# Shaping a minibinder for a Pseudomonas DUF3224 protein

The target is a DUF3224 domain-containing protein from Pseudomonas, and the binder is a 69-residue helical miniprotein. All structures and changes in binding here come from computation, not experiment.

Target sequence: MTTNKKKSDARMVGTIIVNTPSSVTFTEVNATLFNSDGNNASGGFLQGGLKAWKRGKKDDAAIFIGFPAAQAGSDMKTFQYPGDFDGPSIRWVFIDKEGKHHSVNTGTITIEFGRFFSFFKGVYSFADTEGQVVRGSFDVRYVE

Starting design: SFFFDSEEFSKLSPKDQKDFKKQFGKVKVPDVFNEEGKTDEEKDKLMEEFFKAIKKQQKIYFKFLKKIK

The binder's third helix makes most of the contacts. Its Phe50, Phe51 and Ile54 rest against the target's Phe45, while its Tyr61, Leu65 and Ile68 gather around Phe116 in a target loop. The binder's N-terminal segment meets that loop too.

## 1. F24M

What happens when a flexible methionine replaces Phe24 in the second helix?

Result: The mutation is predicted to be tolerated, with no real gain, so the starting design stays as the working design. Phe24 lies against the target's Asn35, whereas methionine finds no lasting partner. That contact seems dispensable here.

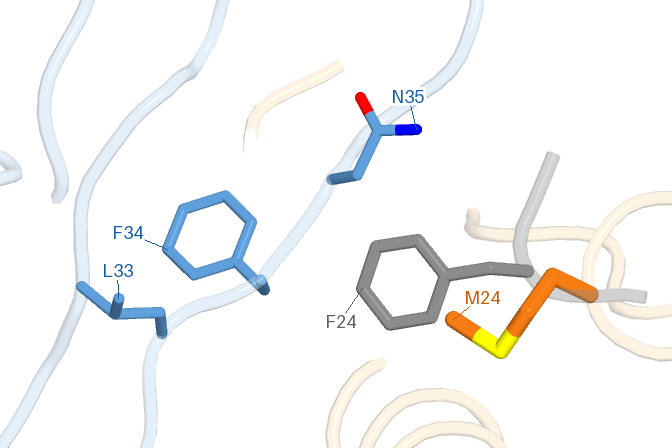
F24M beside the target's Leu33, Phe34 and Asn35, with the old side chain gray, the new one orange and target residues blue. Dashes in these pictures mark polar contacts in a single prediction; the text follows the consensus of the predictions, so the two can differ.

## 2. Y61W

How does tryptophan fare in place of Tyr61 in the third helix?

Result: The modelled interaction gets stronger, and this variant becomes the working design. Tyrosine packs on the target's Phe116 and hydrogen-bonds to the backbone of Phe116 and Phe117. Tryptophan keeps the Phe116 contacts and also packs against Met12, Ala31, Thr32, Leu33, Phe117 and Phe120. Reaching more of this largely nonpolar patch probably helps, though the binder also shifts position.

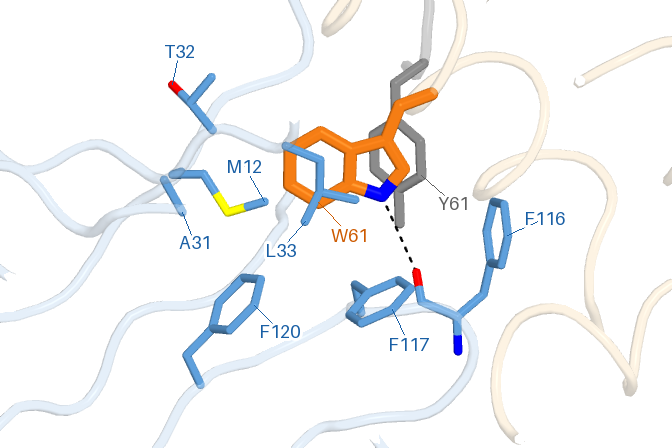
Y61W with the target's Met12, Leu33, Phe116, Phe117 and Phe120.

## 3. S1D, F2D, D5E, K69D

What do these acidic residues do at the binder's two ends?

Result: Together they are predicted to be severely damaging, and the working design stands. Ser1 had hydrogen-bonded to the target's Ser42 and touched Asp86, and Phe2 had covered Asn35, Ala41 and Ser42. The variant has no reliable placement. Losing the ring and putting negative charge near Asp86 are possible causes.

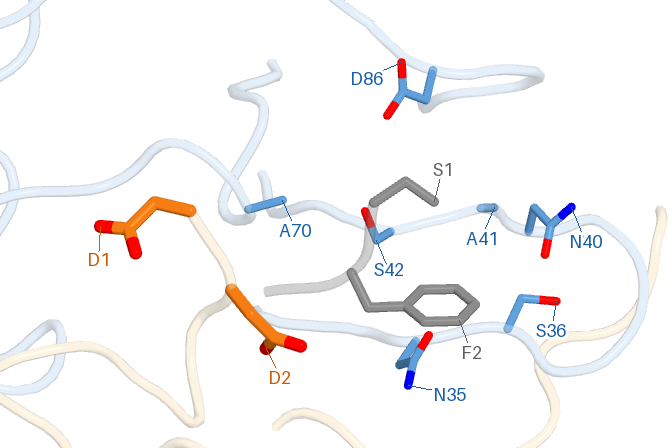
F2D and S1D overlaid on the earlier pose, near the target's Asn35, Ser42 and Asp86.

## 4. L65I

Does it matter whether the third helix carries leucine or its isomer at position 65?

Result: Isoleucine is computed to be unfavorable, so leucine stays. Both touch the target's Phe116 and Tyr142, but isoleucine loses Ser118. Branching closer to the backbone may fit this spot less well.

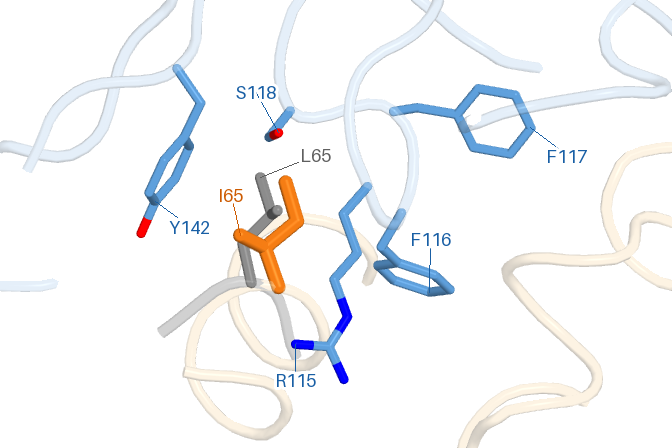
L65I with the target's Phe116, Ser118 and Tyr142.

## 5. F3Y, E8Y, F24Y, E48A

What follows from three new tyrosines and an alanine?

Result: The modelled interaction gets weaker, and the variant is dropped. Position 3 leaves the target's Leu33 and Ala69, position 8 loses its hydrogen bond to the Phe116 backbone, and Tyr24 only grazes Leu33 and Phe34, where phenylalanine packed. Neither residue at position 48 makes steady contact. Any of these losses could contribute.

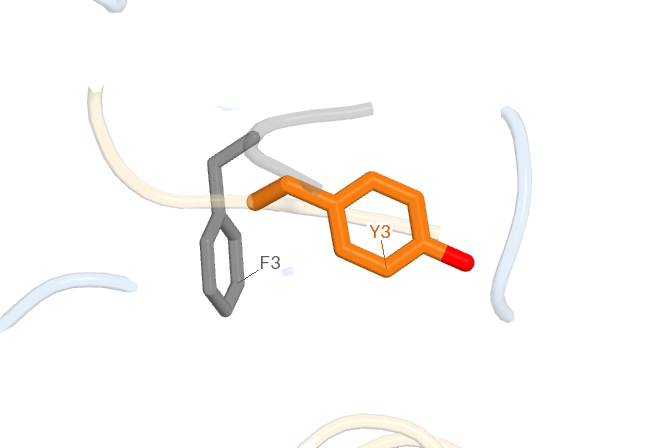
F3Y, with the old binder overlaid on the new pose and no target residue near enough to draw.

## 6. D31N, F51L, I54T, W61H

What about an amide in the central loop and three smaller side chains on the third helix?

Result: The set is predicted to be advantageous, and all four mutations enter the working design. Asn31 hydrogen-bonds to the target's Asn39, which aspartate only brushed. Leu51 keeps the target's Phe45 and Trp53 but loses Phe64, and Thr54 trades Thr32 and Phe45 for Phe34.

His61 covers less than tryptophan, yet retains Leu33, Phe116 and Phe117 and bonds to the backbone of both phenylalanines. Added hydrogen bonds may outweigh the lost bulk, but no single mutation can be credited.

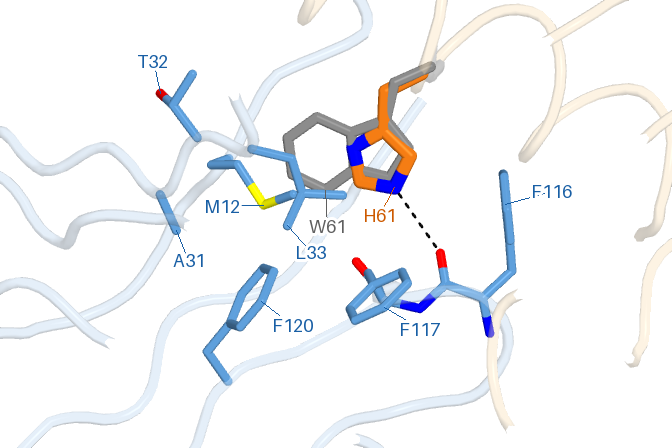
W61H with the target's Met12, Leu33, Phe116, Phe117 and Phe120.

## 7. S1Q

What does a longer polar side chain do at the N-terminus?

Result: It is predicted to be harmful, so serine remains. Ser1 skims the target's Ser42, and glutamine skims Asn40 and Ala70. Such faint contacts do not explain the outcome.

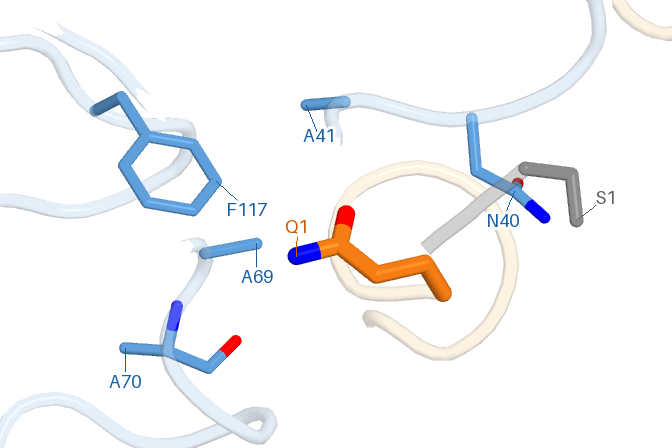
S1Q near the target's Asn40 and Ala70, with the old binder overlaid on the new pose.

## 8. E35D, Q57H, L65Q, I68K

How does the binder respond to a shorter loop acid, a histidine and a more polar end to its third helix?

Result: The modelled interaction gets much weaker, and nothing is kept. Asp35 preserves the salt bridge to the target's Arg91, and His57 the bond to the Asn35 backbone. Gln65 and Lys68 still touch the target's Phe116, with Gln65 adding a backbone hydrogen bond, but the pose moves. Polar groups may be poor substitutes for hydrocarbon around this ring.

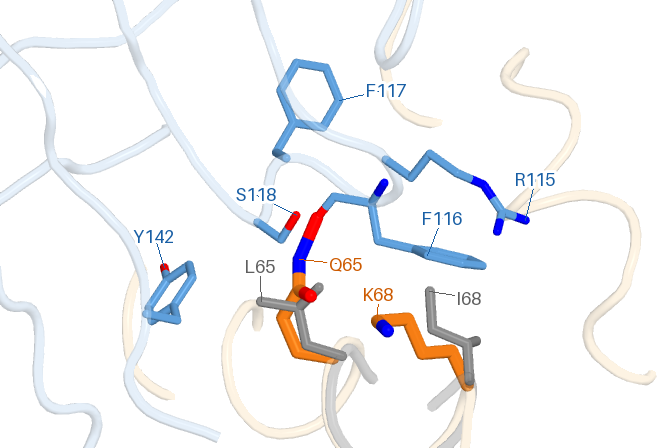
L65Q and I68K with the target's Phe116, Ser118 and Tyr142.

## 9. F3M, F50Y, I68G, K69H

What comes of altering two phenylalanines and the two C-terminal residues?

Result: This combination is computed to be strongly unfavorable and is set aside. As the binder shifts, Met3 loses the target's Ala69, and Tyr50 keeps Phe45 but loses Phe34 and Ile90. Gly68 gives up Phe116, which His69 now touches. Thinner hydrophobic packing is a plausible cause, and glycine may also loosen the helix.

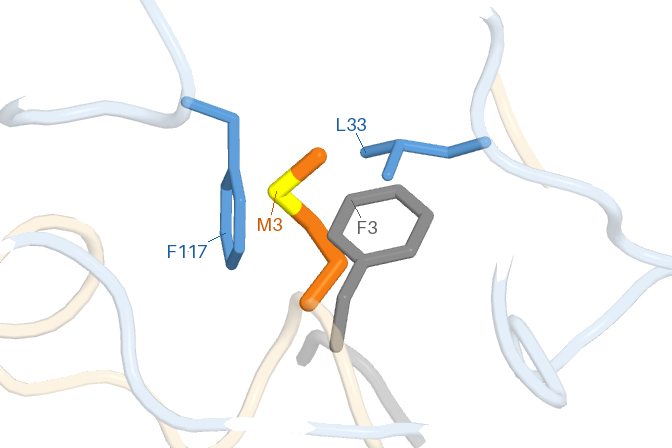
F3M with the target's Leu33 and Phe117, the old binder overlaid on the new pose.

## 10. F3W, F9H, K11E, P30R

What is the effect of two ring swaps, a charge reversal and a replaced loop proline?

Result: The variant is predicted to be damaging, leaving the working design unchanged. Trp3 holds the target's Leu33 and Phe117 and exchanges Ala69 for Ala70 and Gln71. His9 hardly reaches Phe116, where phenylalanine packed, and positions 11 and 30 lose marginal contacts. Uncovering Phe116 may contribute, as may the loss of Glu7's backbone bond to the target's Ala72.

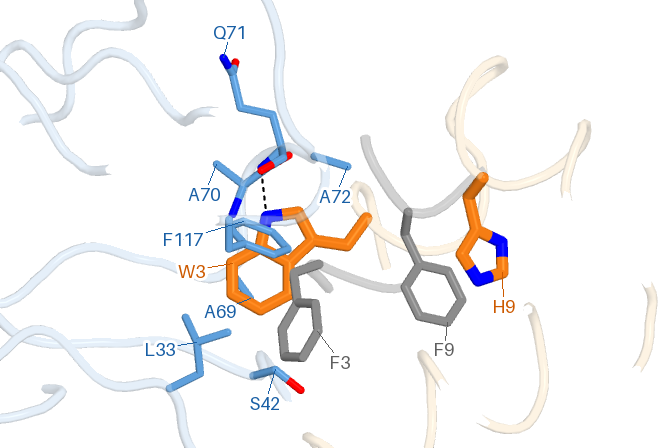
F3W and F9H near the target's Leu33, Ala70, Gln71 and Phe117, the old binder overlaid on the new pose.

## 11. F2Y, E8G, F62M, I68L

How does a glycine in the first helix fare alongside three milder swaps?

Result: The set is computed to be unfavorable and is not adopted. Gly8 lacks both of Glu8's hydrogen bonds, to the backbones of the target's Ala72 and Phe116. Tyr2 moves from Ser42 to Asn40, Met62 loses Ala10, and Leu68 stays on Phe116. The pose changes, perhaps because the first helix is less well anchored.

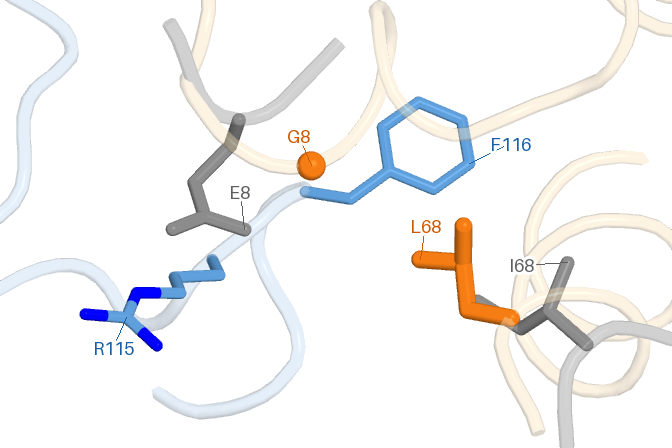
E8G and I68L with the target's Arg115 and Phe116, the old binder overlaid on the new pose.

## 12. F33W

What if the ring in the central loop grows?

Result: Tryptophan is predicted to be harmless but brings no clear benefit, so Phe33 stays. Both rings touch the target's Phe34 and Pro88. Tryptophan adds Ser36 and gives up Asn39, Ala41, Ser89 and Ile90, suggesting that this site accepts more than one aromatic arrangement.

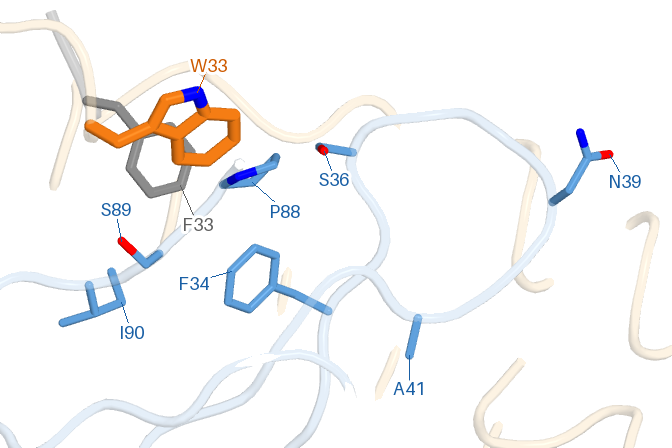
F33W with the target's Phe34, Ser36, Pro88 and Ile90.

## 13. L51F, H61Y, L65I, K69Q

What happens when positions 51 and 61 revert, with two further mutations near the C-terminus?

Result: The modelled interaction weakens, and the working design holds. Phe51 regains the target's Phe64. Tyr61 keeps both backbone bonds but loses packing on Leu33 and Phe117, Ile65 again misses Ser118, and Gln69 only brushes the target. The pose shifts too. L65I was unfavorable alone, so the reversions need not be responsible.

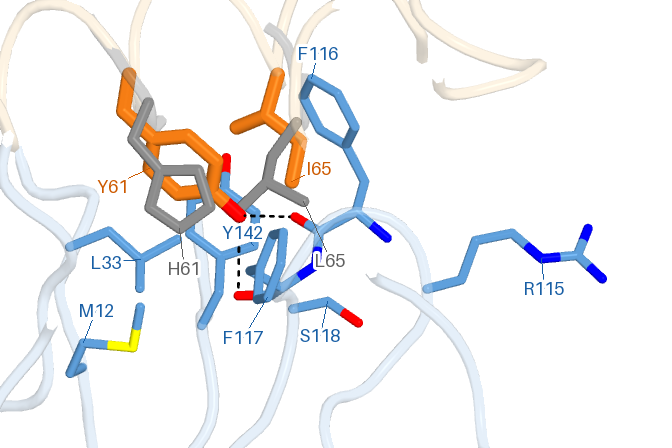
H61Y and L65I with the target's Leu33, Phe116, Phe117 and Ser118.

## 14. S6A, F20L, Q58F, F64M

How do four nonpolar replacements play out across the interface?

Result: They are predicted to be highly damaging and are discarded. No dependable pose emerges. Previously, Ser6 touched the target's Ala70 and Ala72, the binder's Phe20 and Phe64 lay against Phe116, and Gln58 hydrogen-bonded to Asn30 and the Ala31 backbone. Phenylalanine cannot supply those bonds, which makes Q58F one suspect.

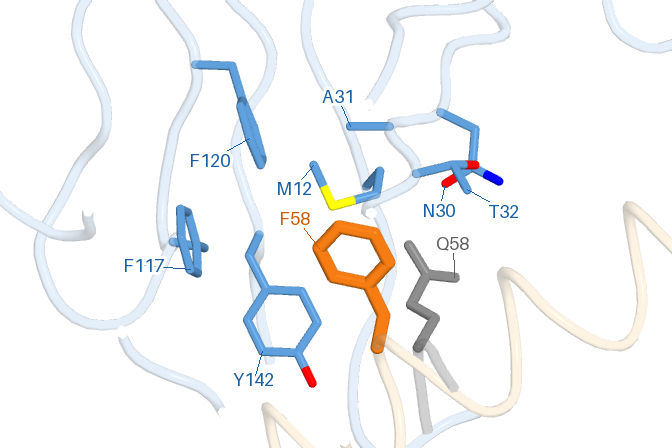
Q58F with the target's Met12, Asn30, Ala31 and Thr32.

## 15. E8Y

What does tyrosine at position 8 do on its own?

Result: It is predicted to be harmful, so Glu8 is retained. Tyrosine rests on the target's Arg115 and Phe116 but loses both hydrogen bonds, to the Ala72 and Phe116 backbones. Glutamate seems to tie these two target loops to the first helix in a way a ring does not.

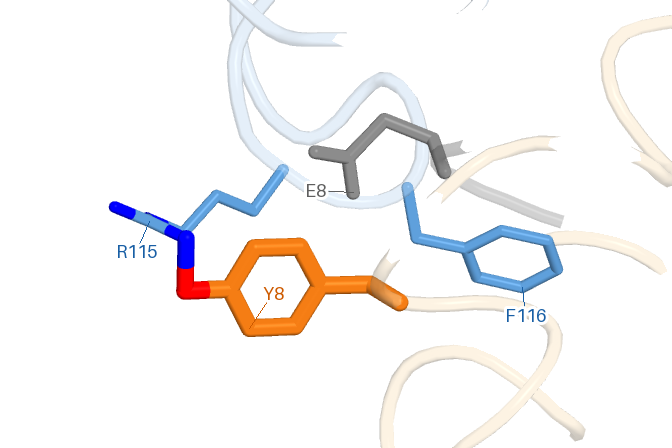
E8Y with the target's Arg115 and Phe116, the old binder overlaid on the new pose.

## 16. F50Y

What difference does one hydroxyl on Phe50 make?

Result: The mutation is computed to be unfavorable and is not kept. Tyrosine retains the target's Phe34, Phe45 and Ile90 and even hydrogen-bonds to the Pro88 backbone, but the binder shifts. Accommodating a hydroxyl in this hydrophobic patch may cost more than the bond returns.

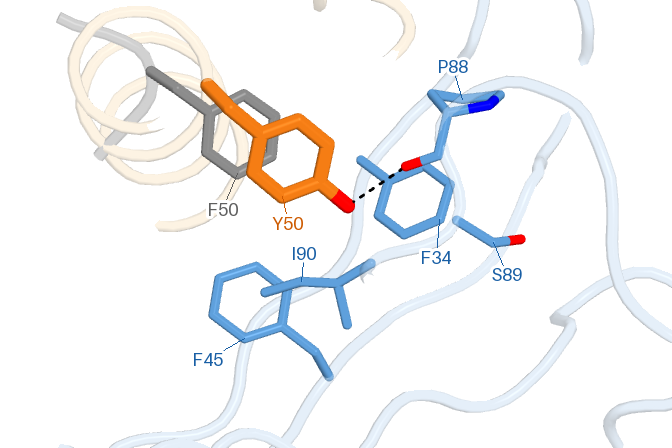
F50Y with the target's Phe34, Phe45, Pro88 and Ile90.

## What the target wants from a binder

The best design is variant 6, which differs from the start by D31N, F51L, I54T and Y61H. Its modelled interaction is much stronger, and its interface is predicted with confidence.

Final design: SFFFDSEEFSKLSPKDQKDFKKQFGKVKVPNVFNEEGKTDEEKDKLMEEFLKATKKQQKIHFKFLKKIK

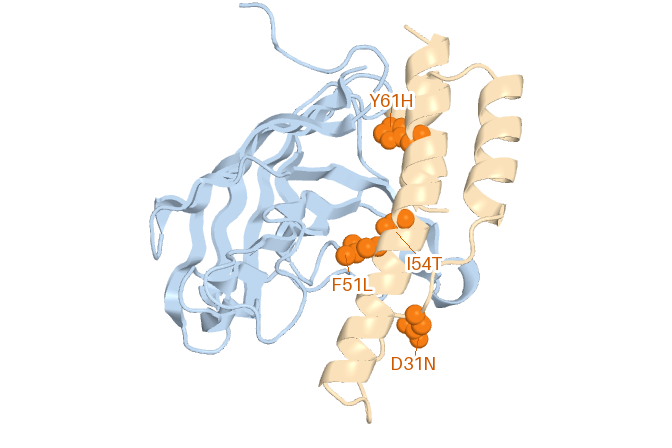
The final complex, with the target pale blue, the binder pale orange and side chains that differ from the start as orange spheres.

The predictions favor a hydrophobic collar around the target's Phe116, supplied by the binder's Phe9, Leu12, Phe20, Phe64, Leu65 and Ile68. At position 61 they favor a ring, histidine or tryptophan, that reaches Leu33 and Phe117 while bonding to the loop backbone. The target's Phe34, Phe45, Trp53 and Ile90 form a second patch, covered by the binder's Phe33, Met47, Phe50 and Leu51.

Polar anchors complete the model: the binder's Glu8 bonds to the Ala72 and Phe116 backbones, Asn31 to Asn39, Glu35 to Arg91, and Gln58 to Asn30. Of these, only Glu8 is tested alone.

Positions 24 and 33 show some latitude. The predictions argue against Gln1, Tyr8, Tyr50 and Ile65 individually and, on evidence from combinations only, against acidic chain ends, polar or glycine replacements in the Phe116 collar, and a hydrophobic residue at position 58.